# Reading a Binder Interface: the YbjN Domain-Containing Protein

The target is the YbjN domain-containing protein from Cyanophyceae, possibly a single domain of it.

Target sequence: MKQVLDQVIEFFEKENWQFSKIEDDSALQTAFTSDQGTWLCFAQAVENEATTRFFFYSVFPMKAQDHHLEIAEFITRVNYGLSIGNFEFDFSDGEIRFKTSIDITEDGFGLATIERLVYTNVLMMDRYFLGLMDVFIGKKLPVQAINTVEGSCENMMIPTTYNSPPISST

Starting binder sequence: MTAEEFQQNFIDTVMELMGEGGSDEVFEAIKALDFKKTDPESDEFEEFLENLVDDETLRIKMKSLMRLLNRYFGN

Every structure and every outcome below is computed; no experiment backs any of them.

## 1. E16Y/Y72H

Problem: The starting binder is the first running best. One design edits helix 1 with E16Y and helix 4 with Y72H. Does computed binding rise or fall?

Solution: Computed binding goes down, so the starting binder stays. There, binder Glu16 forms a salt bridge with target Lys63, while Tyr72 packs on target Leu130, Met133 and Ile137 and hydrogen-bonds to Asp134. The variant's modelled pose is too uncertain to show what replaces these contacts. A likely factor is that tyrosine at 16 has no negative charge to offer Lys63, though either edit could be responsible.

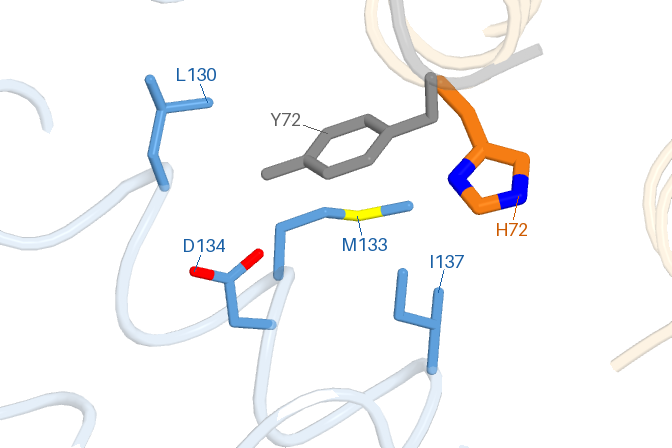
Binder edit Y72H, laid onto the earlier design's pose, with the old side chain gray, the new one orange, and target Leu130, Met133, Asp134 and Ile137 blue. Dashes in these pictures mark polar contacts in a single prediction; the description keeps to bonds found in a majority of the models.

## 2. L65F/Y72M

Problem: Two helix 4 positions change together, L65F and Y72M. How does the pair compare with the running best?

Solution: It underperforms in silico, and the running best is kept. Leu65 had packed on target Pro61 and Met62, and Tyr72 on its patch around Met133, with the hydrogen bond to Asp134. No trustworthy pose exists for the new side chains. Methionine is greasy but cannot hydrogen-bond as tyrosine's hydroxyl does, which may contribute; the effect of L65F cannot be separated out.

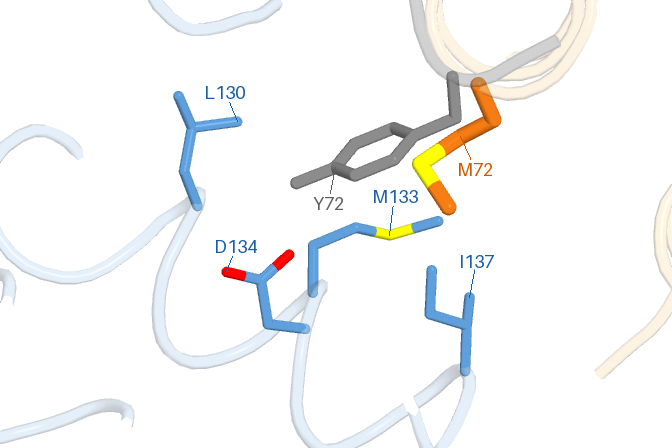
Binder edit Y72M, laid onto the earlier design's pose, near target Leu130, Met133, Asp134 and Ile137.

## 3. F6L/T57S

Problem: This design makes two modest reductions, F6L in helix 1 and T57S in helix 4. Is the complex predicted to notice?

Solution: Yes: the pair is predicted to destabilize the complex, and it is not carried forward. Phe6 packs on target Met62, Met133 and Ile137. Thr57 packs on target Gln29 and hydrogen-bonds to it. The model does not place the replacements reliably, but both are smaller than the originals, so lost packing is a reasonable inference.

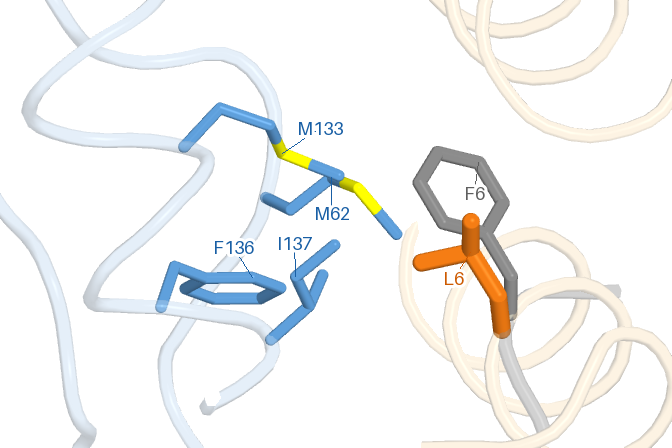
Binder edit F6L near target Met62, Met133, Phe136 and Ile137.

## 4. N9W/L65N/R67N

Problem: Helix 1 takes N9W, while helix 4 takes L65N and R67N. Does the trio improve on the running best?

Solution: Predicted affinity falls, and the running best stands. Before the edits, Asn9 packs on target Met62 and hydrogen-bonds to the backbone of Lys63, Leu65 packs on Pro61 and Met62, and Arg67 hydrogen-bonds to Thr38. What the new residues touch is unclear. Polar asparagine is probably a poorer neighbor than leucine for Pro61 and Met62, but three edits share the result.

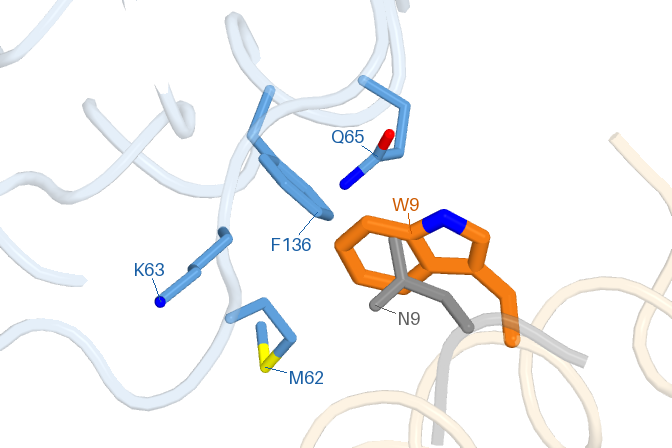
Binder edit N9W near target Met62, Lys63, Gln65 and Phe136.

## 5. T57S/R71I

Problem: T57S appears again, now beside R71I, also in helix 4. Where does this design land?

Solution: It is inferior by the score, leaving the running best unchanged. Arg71 had hydrogen-bonded to target Gln36 and to the backbone of Asp35, while packing on Gln36 and Leu130; Thr57 had its contacts with Gln29. The variant's interface is not modelled with confidence. Isoleucine cannot make arginine's side-chain hydrogen bonds, a plausible part of the loss.

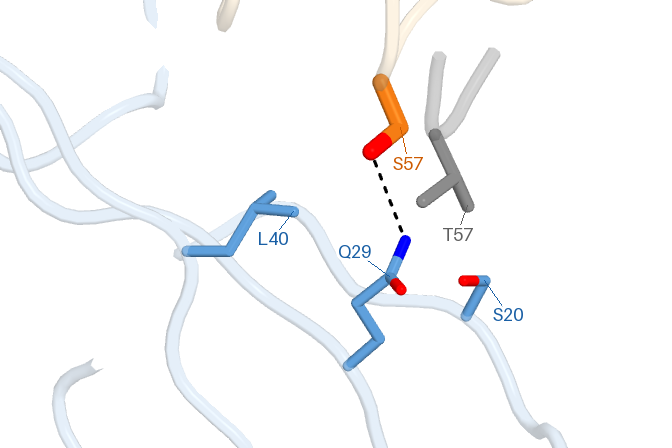
Binder edit T57S near target Ser20, Gln29 and Leu40.

## 6. L68V/Y72W

Problem: In helix 4, L68V trims one side chain and Y72W enlarges another. Can the two balance out?

Solution: Not by this prediction: computed binding drops, and the design is set aside. Leu68 packs on target Pro61, Phe129 and Met133, next to the patch that Tyr72 covers. The new arrangement cannot be read with confidence. Tryptophan keeps an aromatic ring but is bulkier and lacks the hydroxyl, so it may not replace tyrosine well here.

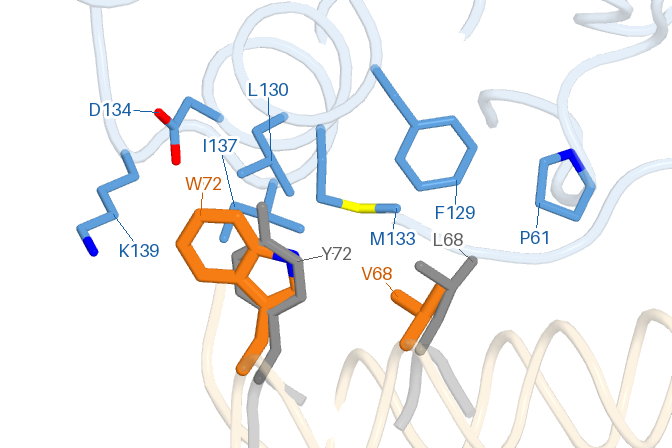
Binder edits Y72W and L68V near target Pro61, Phe129, Leu130, Met133, Asp134, Ile137 and Lys139.

## 7. M1I/L68D

Problem: M1I alters the binder's first residue, in a loop, and L68D puts an acid in helix 4. What does the model make of them?

Solution: The design scores below the running best, which remains in place. Met1 packs on target Phe136 and Ile137 and shares a backbone-to-backbone hydrogen bond with Ile137; Leu68 sits against Pro61, Phe129 and Met133. The variant's contacts remain unresolved. A charged aspartate is expected to suit that greasy surface badly, although M1I may also matter.

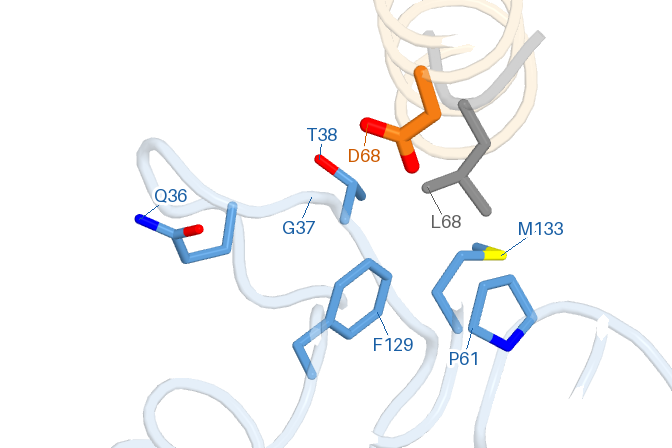
Binder edit L68D near target Gln36, Gly37, Thr38, Pro61, Phe129 and Met133.

## 8. L17E/I60E

Problem: Two greasy residues become acids: L17E in helix 1 and I60E in helix 4. Is that a gain or a loss?

Solution: Computed binding goes up by a large margin, and this design becomes the running best. Leu17 had no steady target contact, whereas Glu17 packs on target Leu40. Ile60 had packed on Leu40, whereas Glu60 only grazes Thr38. Binder Ser64 also gains packing on Gly37. These shifts are too small to explain so large a gain.

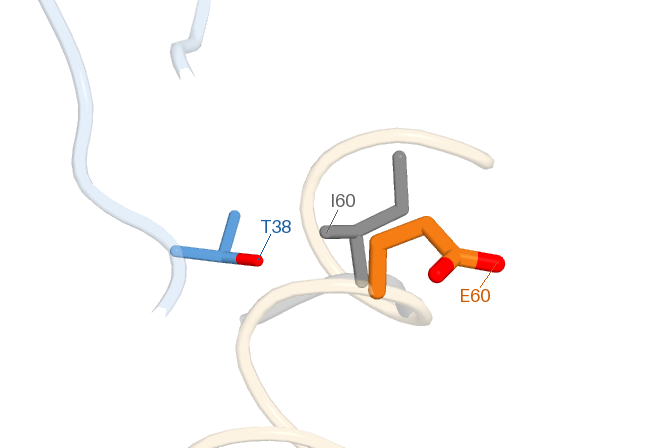
Binder edit I60E, with the old binder laid onto the new pose, near target Thr38.

## 9. S23P/R67K

Problem: Onto the new running best go S23P in helix 2 and R67K in helix 4. Do they help?

Solution: The pair is predicted to stabilize the complex, and both edits are carried forward. Neither position has a steady target contact before or after. The changes lie elsewhere: Phe6 regains packing on target Met133 and Phe10 now packs on Pro61 and Met62, while Met1 loses its backbone hydrogen bond to Ile137 and Lys61 loses its contacts with Pro61. How the edits cause this is not evident.

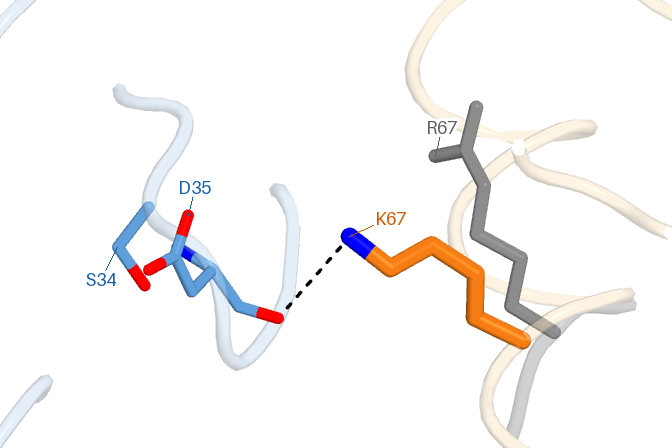
Binder edit R67K near target Ser34 and Asp35.

## 10. F10D/E16D/K61L

Problem: F10D and E16D fall in helix 1, K61L in helix 4. How does the trio fare?

Solution: It does far worse than the running best, which is retained. Phe10 packs on target Pro61 and Met62, Glu16 holds its salt bridge with Lys63, and Lys61 packs on Thr38 and Leu40. The altered interface has no dependable model. Aspartate at 10 would set a charge against a greasy patch, a likely but unisolated cause.

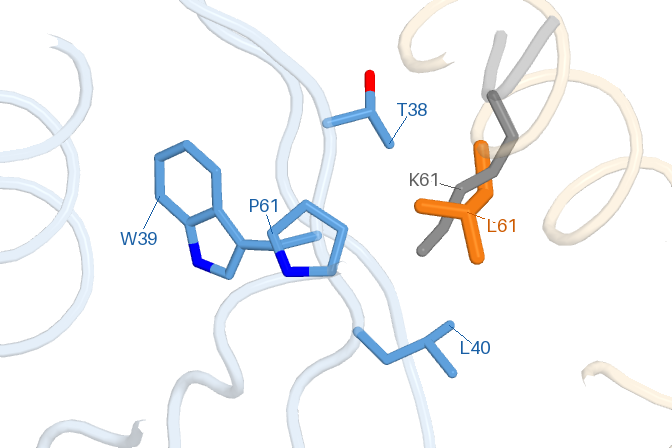
Binder edit K61L near target Thr38, Trp39, Leu40 and Pro61.

## 11. M1K/F6M/E16A

Problem: Now the loop residue takes M1K, and helix 1 takes F6M and E16A. What follows?

Solution: Predicted affinity falls steeply, and nothing is carried forward. Met1 packs on target Phe136 and Ile137, Phe6 on Met62, Met133 and Ile137, and Glu16 pairs with Lys63. The variant's pose gives no reliable replacements. Alanine has no charge with which to hold Lys63, so that salt bridge is presumably gone, but the blame cannot be divided.

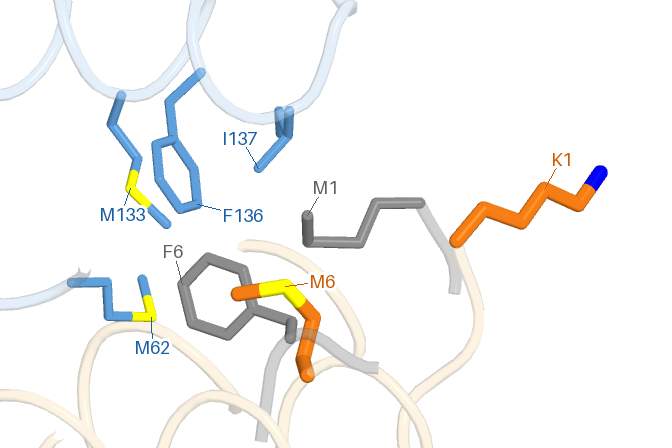
Binder edits F6M and M1K near target Met62, Met133, Phe136 and Ile137.

## 12. Q7M/Q8R/K61H

Problem: Helix 1 takes Q7M and Q8R, and helix 4 takes K61H. Does the running best change?

Solution: It does: this design outperforms it in silico and takes its place. Positions 7 and 8 have no steady target contact either way. Lys61 packed on target Thr38 and Leu40; His61 packs on both and on Trp39, where its aromatic ring may suit the tryptophan. Thr13 gains packing on Lys63, and Val14 on Pro61. On the debit side, Met1 loses Ile137, Glu60 loses packing on Thr38, and Glu17 comes near the like-charged Glu95.

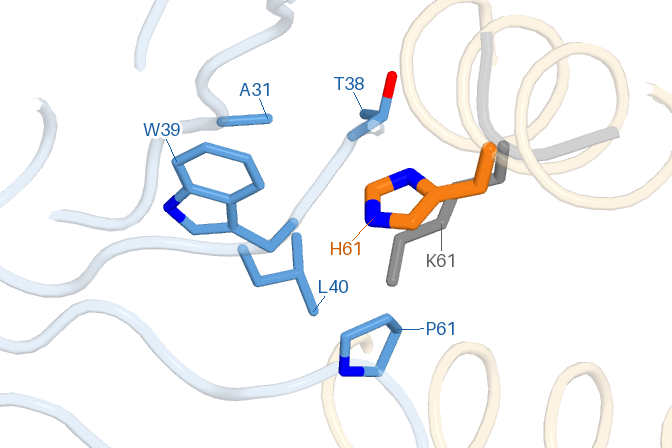
Binder edit K61H near target Ala31, Thr38, Trp39, Leu40 and Pro61.

## 13. F10Y/H61F/N70Q

Problem: F10Y in helix 1 joins H61F and N70Q in helix 4. Up, down or level?

Solution: Computed binding is essentially level, so the running best stays. Tyr10 keeps Phe10's packing on target Pro61 and Met62. Phe61 keeps His61's contacts and adds Ala31. Position 70 touches nothing steadily in either version. Ser64 exchanges its hydrogen bond to the backbone of Thr38 for one to that residue's side chain, and loses packing there. Similar aromatic packing at 10 and 61 fits the flat result.

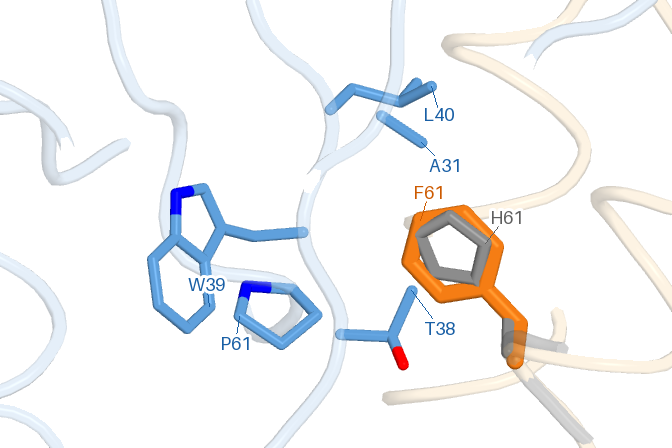
Binder edit H61F near target Ala31, Thr38, Trp39, Leu40 and Pro61.

## 14. N9E/E60R/Y72V

Problem: N9E sits in helix 1, E60R and Y72V in helix 4. Does this combination pay?

Solution: The design is inferior by the score and is dropped. Glu9 keeps Asn9's contacts with target Met62 and the Lys63 backbone. Arg60 gains hydrogen bonds to Thr33 and the Ala31 backbone. Val72, however, keeps only Ile137, giving up Tyr72's packing on Met133, Asp134 and Lys139 and its hydrogen bonds to Asp134 and the Leu130 backbone. Those losses, from a smaller side chain without a hydroxyl, may outweigh the gains.

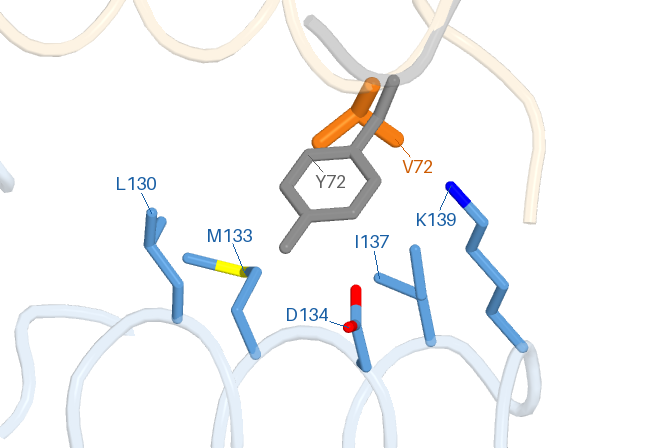
Binder edit Y72V near target Leu130, Met133, Asp134, Ile137 and Lys139.

## 15. F10Y/E17K

Problem: Both edits are in helix 1: F10Y, and E17K, which reverses a charge. Is the running best beaten?

Solution: It is matched, not beaten, so it stays. Tyr10 again packs like Phe10. Lys17 replaces an awkward like-charge approach to target Glu95 with a salt bridge, and packs on Leu40, Phe42 and Val59. The better contacts bring no predicted gain, and the model does not show why.

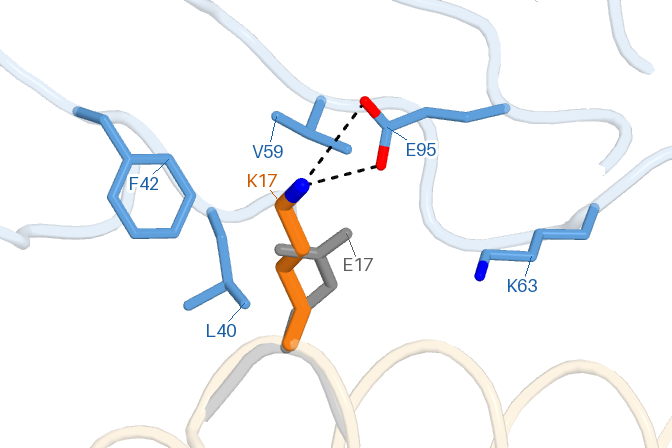
Binder edit E17K near target Leu40, Phe42, Val59, Lys63 and Glu95.

## The design that remains

The overall best is the design adopted with Q7M/Q8R/K61H, which also carries L17E, I60E, S23P and R67K. It is predicted to be far better than the starting binder.

Final binder sequence: MTAEEFMRNFIDTVMEEMGEGGPDEVFEAIKALDFKKTDPESDEFEEFLENLVDDETLREHMKSLMKLLNRYFGN

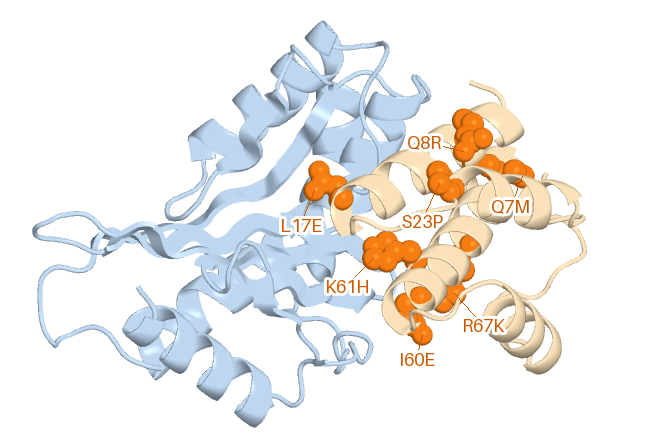
The whole final complex, with the target pale blue, the binder pale orange, and the side chains that differ from the start as orange spheres.

## What this target wants from a binder

The predictions favor a greasy, largely aromatic face on helix 1. Phe6 meets target Met62, Met133 and Ile137, and designs with leucine or methionine there did worse. Position 10 meets Pro61 and Met62; phenylalanine and tyrosine look interchangeable, while the design with aspartate fell far behind. Glu16 pairs with Lys63, and every design that replaced it, even with the shorter acid aspartate, lost ground.

On helix 4, Tyr72 is the most tested position. Histidine, methionine, tryptophan and valine all appeared in weaker designs, which suggests that tyrosine's ring and hydroxyl are both useful against Met133, Ile137 and Asp134. Leucine is favored at 68 beside Phe129, over valine or aspartate. At 61, near Trp39, histidine or phenylalanine is compatible with the best predictions.

Things to avoid, on this evidence, are acids facing the Pro61 and Met62 patch, loss of the negative charge near Lys63, and trimming Tyr72. Charge at position 17 is tolerated with either sign. These edits always came in company, so each lesson is a lean, not a proof.